The binder covers a mostly helical surface of SlyA, a transcriptional regulator from Pseudomonadota. This surface runs from a hydrophobic patch of leucine, isoleucine and valine, through a band of amide side chains, to acidic residues and exposed backbone at the end of a helix. The binder is an 80-residue minibinder with two helices. All structures and effects described here come from computational prediction, and none has been measured in the laboratory.

Target sequence: MYTSLLTLADDTFCLRLQRAARMWRKVSDEELSKLNLSEATTTPLWLINKLGEGLRQRTLADHMGLEGQSLVRLLDQLEGAGLLIRKDDPTDRRAKALYLTDEGRNLAEQAEIVVRNIRARLLDGEPNENLAIVDRVFDKIINAASATSENSE

Starting binder sequence: MSKKEREELKLELLLIHFAIQNFVFKKINAKRKAIQKVAKKYPKNKKVQKAAEKAMEKVEKVSHKFSEKSRKVTKEILAL

Backbone model:
Amino acid sequence: MYTSLLTLADDTFCLRLQRAARMWRKVSDEELSKLNLSEATTTPLWLINKLGEGLRQRTLADHMGLEGQSLVRLLDQLEGAGLLIRKDDPTDRRAKALYLTDEGRNLAEQAEIVVRNIRARLLDGEPNENLAIVDRVFDKIINAASATSENSE
Amino acid sequence: MSKKEREELKLELLLIHFAIQNFVFKKINAKRKAIQKVAKKYPKNKKVQKAAEKAMEKVEKVSHKFSEKSRKVTKEILAL
Repeated sequence: MYTSLLTLADDTFCLRLQRAARMWRKVSDEELSKLNLSEATTTPLWLINKLGEGLRQRTLADHMGLEGQSLVRLLDQLEGAGLLIRKDDPTDRRAKALYLTDEGRNLAEQAEIVVRNIRARLLDGEPNENLAIVDRVFDKIINAASATSENSE
Repeated sequence: MSKKEREELKLELLLIHFAIQNFVFKKINAKRKAIQKVAKKYPKNKKVQKAAEKAMEKVEKVSHKFSEKSRKVTKEILAL
């Protein structure tokens, strides 16, 4: 009888983690869509605003976990929408530095406020001590997975 | 008004304000794109290029002024 309980516990952790992430993403996209926004378009703007305008394209790619062609397509879309500008880096003319337009800065601000309110709603009443425990579990998974990737050739 | 009710009011007002803000920026961006399209169609015409530059400067001044006013309204709502 105990074999089924052990199997369920192991299976439910991974499945529940994935389900929670999908549902969080769903709520975020639903709220942003009321403003004709999405996480896909607002996250890069938010990162440029948080990390500083003049951010190098490679640095943004690293934070987003995106590879070259995917990042280029995204930046083309955002620049075409009038949300950011790419300029030559004065220290390396082959590197591009990223700057927000007035609209891009306003969207980054909107995204931060909306996401903050979603977090407050979804985690309402959750003690900070529990959230700290969850953060440590997330870090453990991320660090262990990163070490495995570096060691596999 | 309770603290929770005040925060809900702020969010409601912010969402309305953001929707208006995004609508106006959409119109500004459409004007920017129209100017760019004309400039691209006549790349060697110096009179068209100069006129497009002046029109773009006007659009960017409107954009900046609107952005400043919009951020002020955002701060006022957050201070409620």

Each mutant is compared with the parent sequence, meaning the best design up to that point.

## Mutant 1

Phe18Ser removes an aromatic ring from the binder's first helix, where it rests against Leu35, Gln110 and Ile113 of SlyA. Predicted binding is reduced, and the starting design remains the parent sequence. The mutant cannot be placed reliably on the target, so its contacts are unknown. Serine is probably too small and polar to cover this largely nonpolar spot.

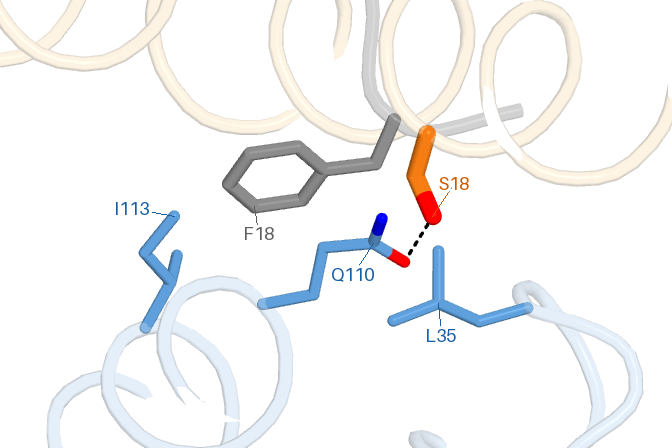
Phe18Ser with target Leu35, Gln110 and Ile113, showing the old side chain in gray, the new one in orange and target residues in blue. Only one of the repeated predictions is pictured each time, with dashes for its possible hydrogen bonds; only those that persist from model to model count as bonds in the text.

## Mutant 2

Leu11Trp/Leu15Ala/Glu76Lys alters both binder helices. In the first, Leu11 lies against target Asn117 and Leu15 against target Leu35; in the second, Glu76 has no lasting target contact. Predicted binding is greatly improved, and this mutant becomes the parent sequence.

Trp11 spans target Leu35, Ile113 and Asn117, Ala15 only grazes Leu35, and Lys76 stays free of the target. Binder Leu78 also comes to rest on target Ile113. The broad indole probably covers the hydrophobic patch better, perhaps in room left by alanine, but the three contributions are not separated here.

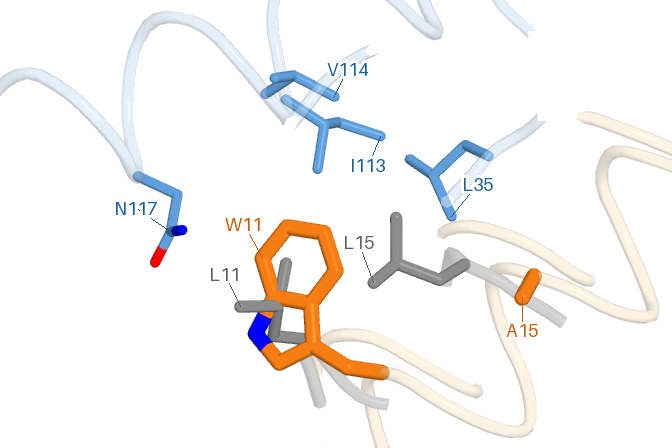
Leu11Trp and Leu15Ala with target Leu35, Ile113, Val114 and Asn117.

## Mutant 3

Trp11Phe/Phe18Tyr/Gln21Ser changes both rings over target Leu35 and Ile113, along with a glutamine that hydrogen-bonds to target Asn106 and Gln110. The combination reduces predicted binding and is not kept.

Phe11 contacts target Lys34, Leu35 and Asn117 but misses Ile113, which binder Leu14 now touches. Tyr18 trades target Leu35 for a hydrogen bond to Glu109, while binder Arg71 loses its salt bridge to that glutamate. Ser21 bonds only to Asn106. Any of these lost contacts could explain the result.

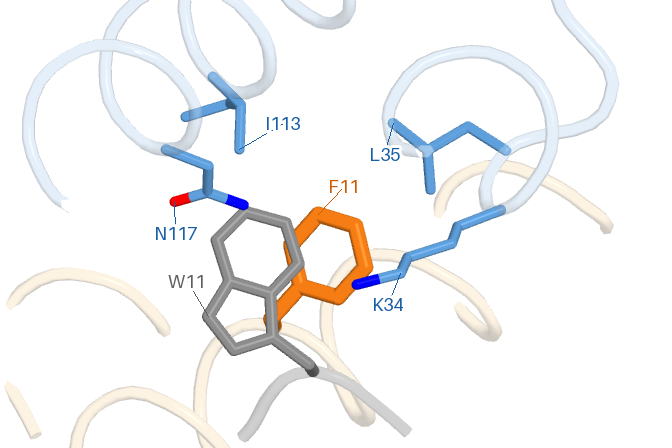
Trp11Phe with target Lys34, Leu35, Ile113 and Asn117.

## Mutant 4

Phe18Gln/Asn22Gly/Arg71Asn replaces the ring over target Leu35, Gln110 and Ile113, an asparagine bonded to target Asn106 and Gln110, and the arginine paired with target Glu109. Predicted binding is reduced, so the parent sequence stands.

Gln18 touches target Leu37 and Gln110, Gly22 makes no stable contact, and Asn71 scarcely reaches SlyA. Hydrophobic cover, hydrogen bonds and a salt bridge disappear together, and glycine may also weaken the helix, so no single cause can be assigned.

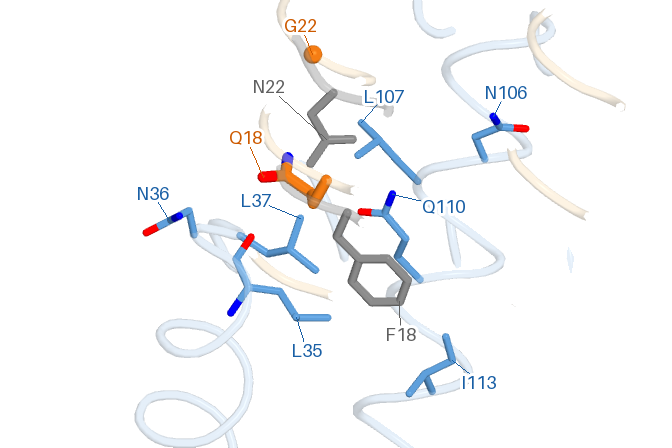
Phe18Gln and Asn22Gly with target Leu35, Asn36, Leu37, Asn106, Leu107, Gln110 and Ile113.

## Mutant 5

In the binder's second helix, Ser63Arg replaces a serine that hydrogen-bonds to target Asp102. Predicted binding is reduced, and serine stays. Despite its complementary charge, Arg63 only brushes Asp102. The long, flexible side chain apparently cannot match the geometry of the short one.

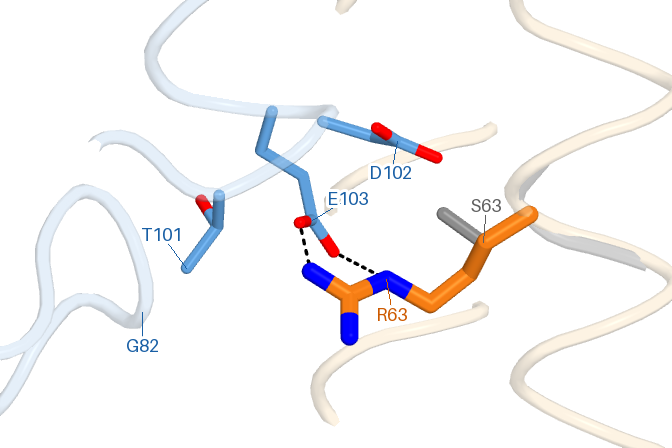
Ser63Arg with target Gly82, Thr101, Asp102 and Glu103.

## Mutant 6

Leu78Val shortens a side chain near the end of the second helix that lies on target Ile113. Predicted binding is improved, and the replacement joins the parent sequence.

Val78 keeps the Ile113 contact, and binder Arg71 no longer sits close to the similarly charged target Arg105. A small adjustment that relieves repulsion while preserving hydrophobic contact may account for the gain.

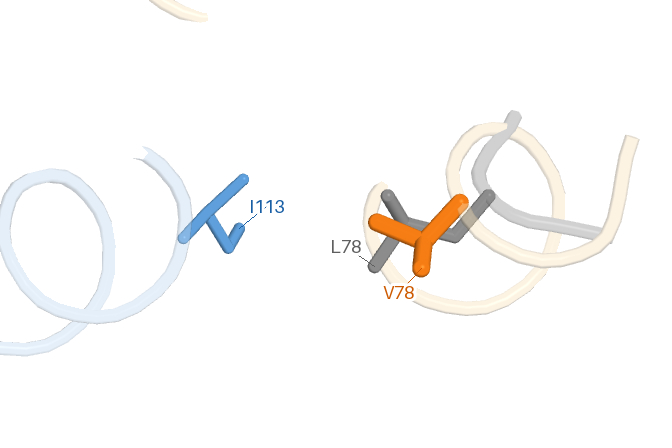
Leu78Val with target Ile113.

## Mutant 7

Trp11Val puts a small branched side chain in place of the indole, which now covers target Leu35, Ile113, Val114 and Asn117. Predicted binding is sharply reduced, and tryptophan is retained.

Val11 reaches only target Lys34, and binder Val78 loses Ile113. A new salt bridge from binder Arg32 to target Glu103 does not compensate. This single replacement supports a major role for Trp11, probably through the area it buries.

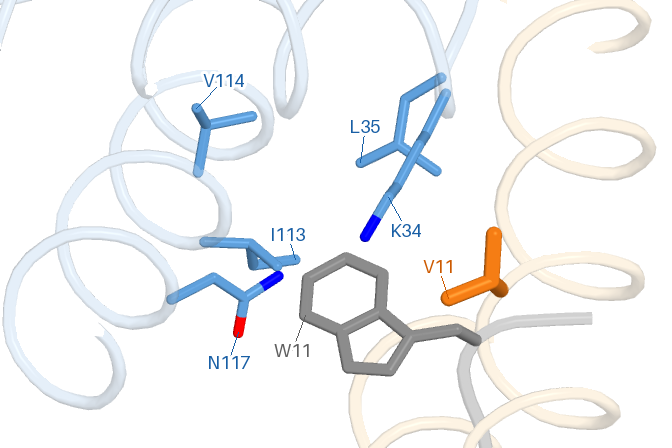
Trp11Val with target Lys34, Leu35, Ile113, Val114 and Asn117.

## Mutant 8

Asn22Leu/Phe25Val/Lys26Leu places three aliphatic residues in the first helix. In the parent sequence, Asn22 bonds to target Asn106 and Gln110, Phe25 lies across target Asp102, Glu103 and Asn106, and Lys26 grazes Glu103. Predicted binding is greatly reduced, and the mutant is set aside.

The binder shifts on SlyA. Neither leucine holds a contact, Val25 touches only Glu103, and binder Phe18 leaves target Ile113. Binder Asn29 gains contacts with target Gly80 and Ala81, and binder Arg32 with Glu103. Losing the Asn22 hydrogen bonds plausibly outweighs these gains, although that replacement is not isolated.

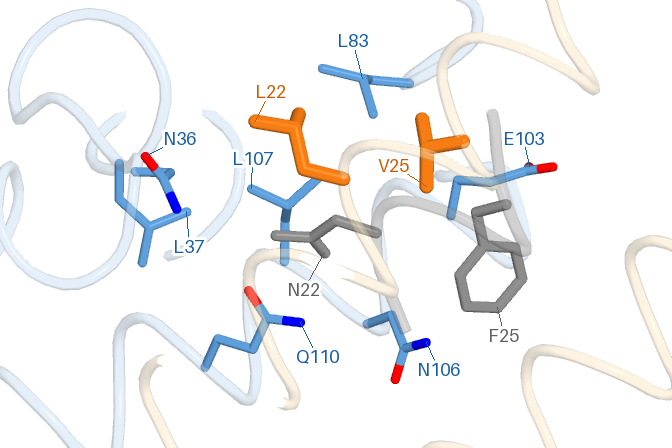
Phe25Val and Asn22Leu with target Asn36, Leu37, Leu83, Glu103, Asn106, Leu107 and Gln110.

## Mutant 9

Ala15Thr enlarges a residue that sits between binder Trp11 and Phe18 and lightly touches target Leu35. The result is a large reduction in predicted binding, so alanine stays.

Thr15 touches Leu35 just as lightly, while binder Val78 loses target Ile113. The contacts do not explain so large an effect. The branched, polar threonine may suit this helical position poorly or disturb the neighboring rings.

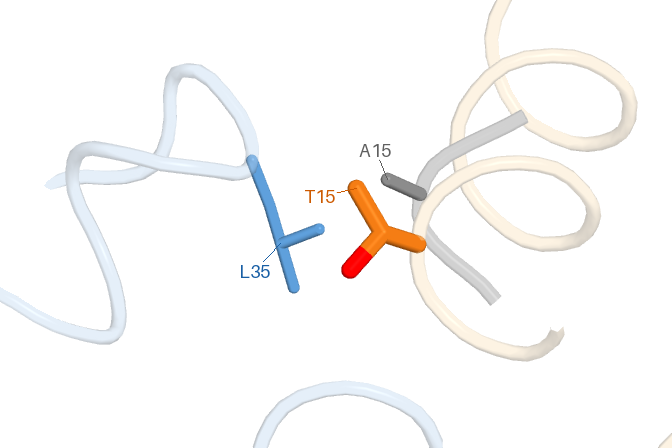
Ala15Thr with target Leu35.

## Mutant 10

Asn22Gln/Phe25His/Ser63Tyr lengthens the amide bonded to target Asn106 and Gln110, changes the ring over target Asp102, Glu103 and Asn106, and replaces the serine bonded to Asp102. Predicted binding is greatly reduced, and none of the three is kept.

Gln22 bonds to target Asn36, Gln110 and the Leu35 backbone. His25 bonds to the target Ala81 backbone and touches Leu83 and Glu103, while Tyr63 lies on Asp102 and Glu103. However, binder Phe18 loses target Ile113, and binder Gln21 no longer rests on Asn106. The new polar contacts may come at the cost of a good central fit.

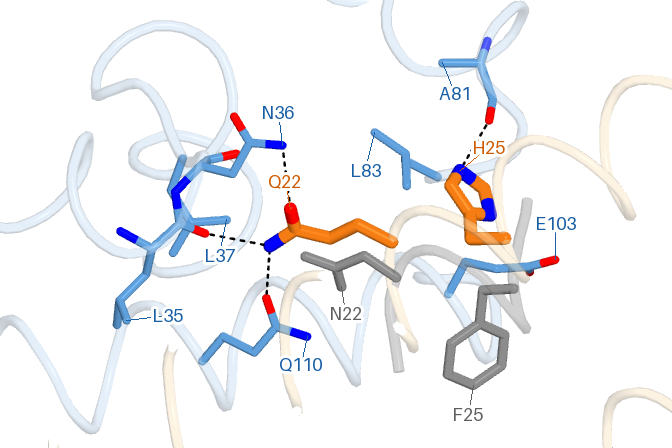
Asn22Gln and Phe25His with target Leu35, Asn36, Leu37, Ala81, Leu83, Glu103 and Gln110.

## Mutant 11

Asn22Thr changes only the asparagine that bridges target Asn106 and Gln110. Predicted binding is strongly reduced, leaving the parent sequence in place.

Thr22 has no persistent contact, and binder Phe18 and Gln21 lose their packing against target Ile113 and Asn106, respectively. Polarity alone is thus insufficient. The reach and hydrogen-bonding pattern of asparagine appear to position this part of the helix.

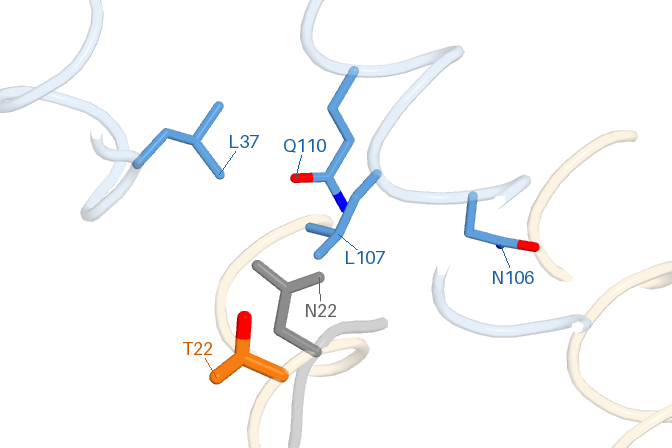
Asn22Thr with target Leu37, Asn106, Leu107 and Gln110.

## Mutant 12

Asn22Lys/Phe25Tyr/Val48Ala replaces the same bridging asparagine, the ring over target Asp102, Glu103 and Asn106, and a second-helix valine with no lasting target contact. Predicted binding is greatly reduced, and the mutant is dropped.

Lys22 only skims target Asn36, Tyr25 keeps Asp102 and Glu103, and Ala48 remains out of contact. Binder Phe18 again loses target Ile113. The resemblance to Asn22Thr suggests that position 22 could account for much of the loss.

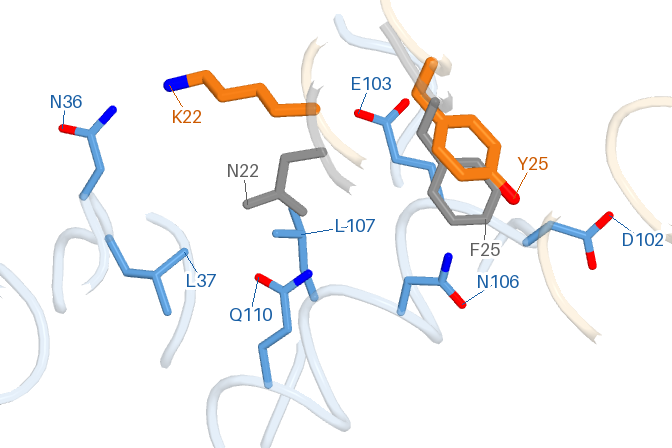
Phe25Tyr and Asn22Lys with target Asn36, Leu37, Asp102, Glu103, Asn106, Leu107 and Gln110.

## Mutant 13

Phe25Ala cuts the side chain lying on target Asp102, Glu103 and Asn106 down to a methyl group. This improves predicted binding and gives a new parent sequence.

Ala25 touches only Glu103. Binder Asn29 now bonds to the target Gly80 backbone and rests on Ala81, and binder Arg32 forms a salt bridge with Glu103. Binder Gln21 and Asn22 give up target Asn106 but keep Gln110. Removing a bulky nonpolar ring from an acidic surface probably lets the helix settle closer. Similar Asn29 and Arg32 contacts do not rescue mutants 8 and 10, both of which lack Asn22.

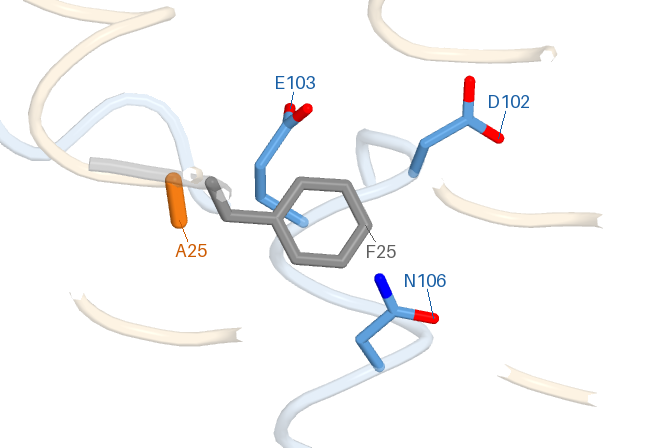
Phe25Ala with target Asp102, Glu103 and Asn106.

## Mutant 14

Trp11Tyr substitutes a phenol for the indole covering target Leu35, Ile113, Val114 and Asn117. Predicted binding is reduced, and Trp11 remains. Tyr11 hydrogen-bonds to target Glu31 and Asn117 but loses the hydrophobic packing, which seems to be worth more here than those bonds.

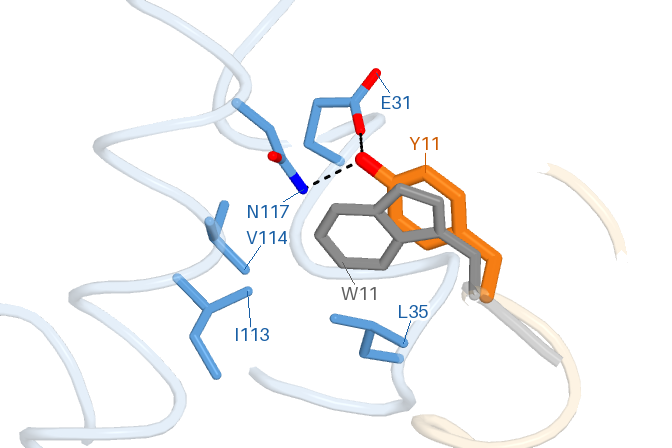
Trp11Tyr with target Glu31, Leu35, Ile113, Val114 and Asn117.

## Mutant 15

Asn29His replaces a first-helix amide that bonds to the backbone of target Gly80 and Ala81 and rests against Ala81. Predicted binding is reduced, so asparagine is kept.

His29 bonds to the backbone of target Gly80 and Gly82 and touches Ala81 and Gly82, while binder Lys33 loses its bond to Gly80. The ring may crowd a backbone edge that the smaller amide shares with lysine.

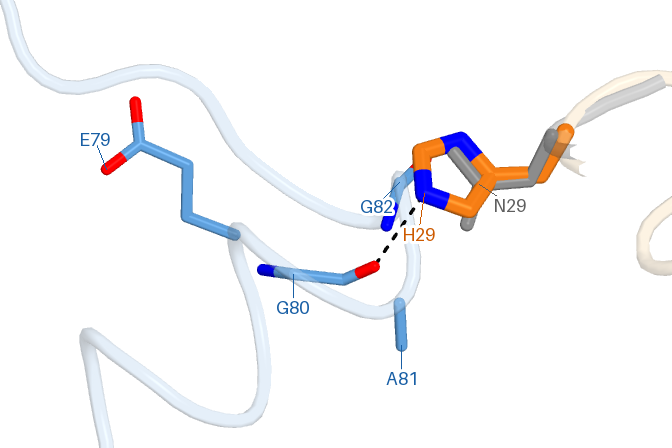
Asn29His with target Glu79, Gly80, Ala81 and Gly82.

## Mutant 16

Asn29Trp puts an indole in place of the same amide at target Gly80 and Ala81. Predicted binding is greatly reduced, and the parent sequence is retained.

Trp29 keeps a backbone bond to Gly80 and lies along target Gly80, Ala81 and Gly82. The Ala81 bond disappears, binder Lys33 loses Gly80, and the distant binder Val78 loses target Ile113. Bulk here may tilt the whole binder.

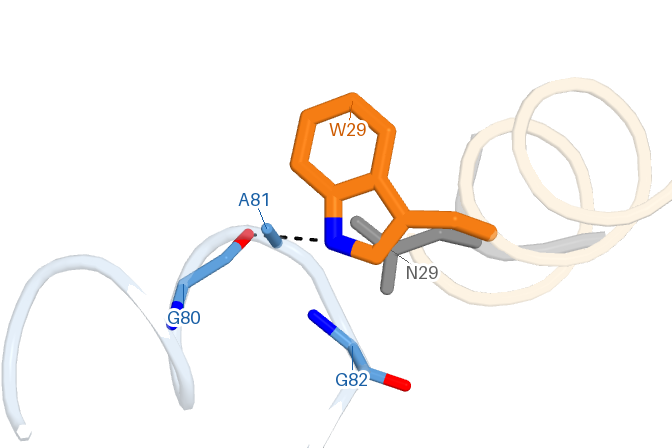
Asn29Trp with target Gly80, Ala81 and Gly82.

## The resulting design

The best design is mutant 13, which carries Leu11Trp/Leu15Ala/Phe25Ala/Glu76Lys/Leu78Val. Its predicted binding is greatly improved over the start, and its interface is modelled with confidence.

Final binder sequence: MSKKEREELKWELLAIHFAIQNFVAKKINAKRKAIQKVAKKYPKNKKVQKAAEKAMEKVEKVSHKFSEKSRKVTKKIVAL

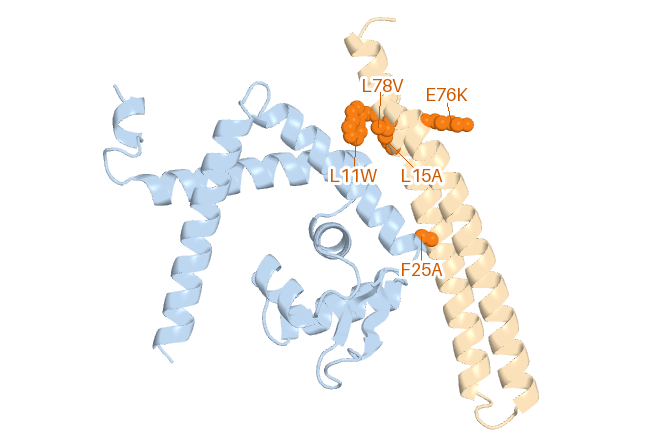
The final complex, with SlyA in pale blue, the binder in pale orange and side chains that differ from the start as orange spheres.

At the hydrophobic patch around SlyA Leu35 and Ile113, the predictions favor broad nonpolar cover from binder Trp11 and Phe18, with a small Ala15 between them and Val78 alongside. In the middle, they favor amides at binder Gln21 and especially Asn22, both bonded to target Gln110. At the acidic end, they favor a small Ala25, with binder Arg32 paired to target Glu103 and binder Asn29 and Lys33 bonded to the target backbone around Gly80. The second helix adds polar support through Ser63, Ser67 and Arg71, which engage target Glu103, Asn106 and Glu109, respectively.

The predictions disfavor shrinking binder Trp11, removing the ring at position 18, replacing Asn22, and placing threonine at 15, rings at 25 or 29, or arginine at 63. They tend to reward added contacts only when the hydrophobic cover and the hydrogen bond from Asn22 to target Gln110 are preserved.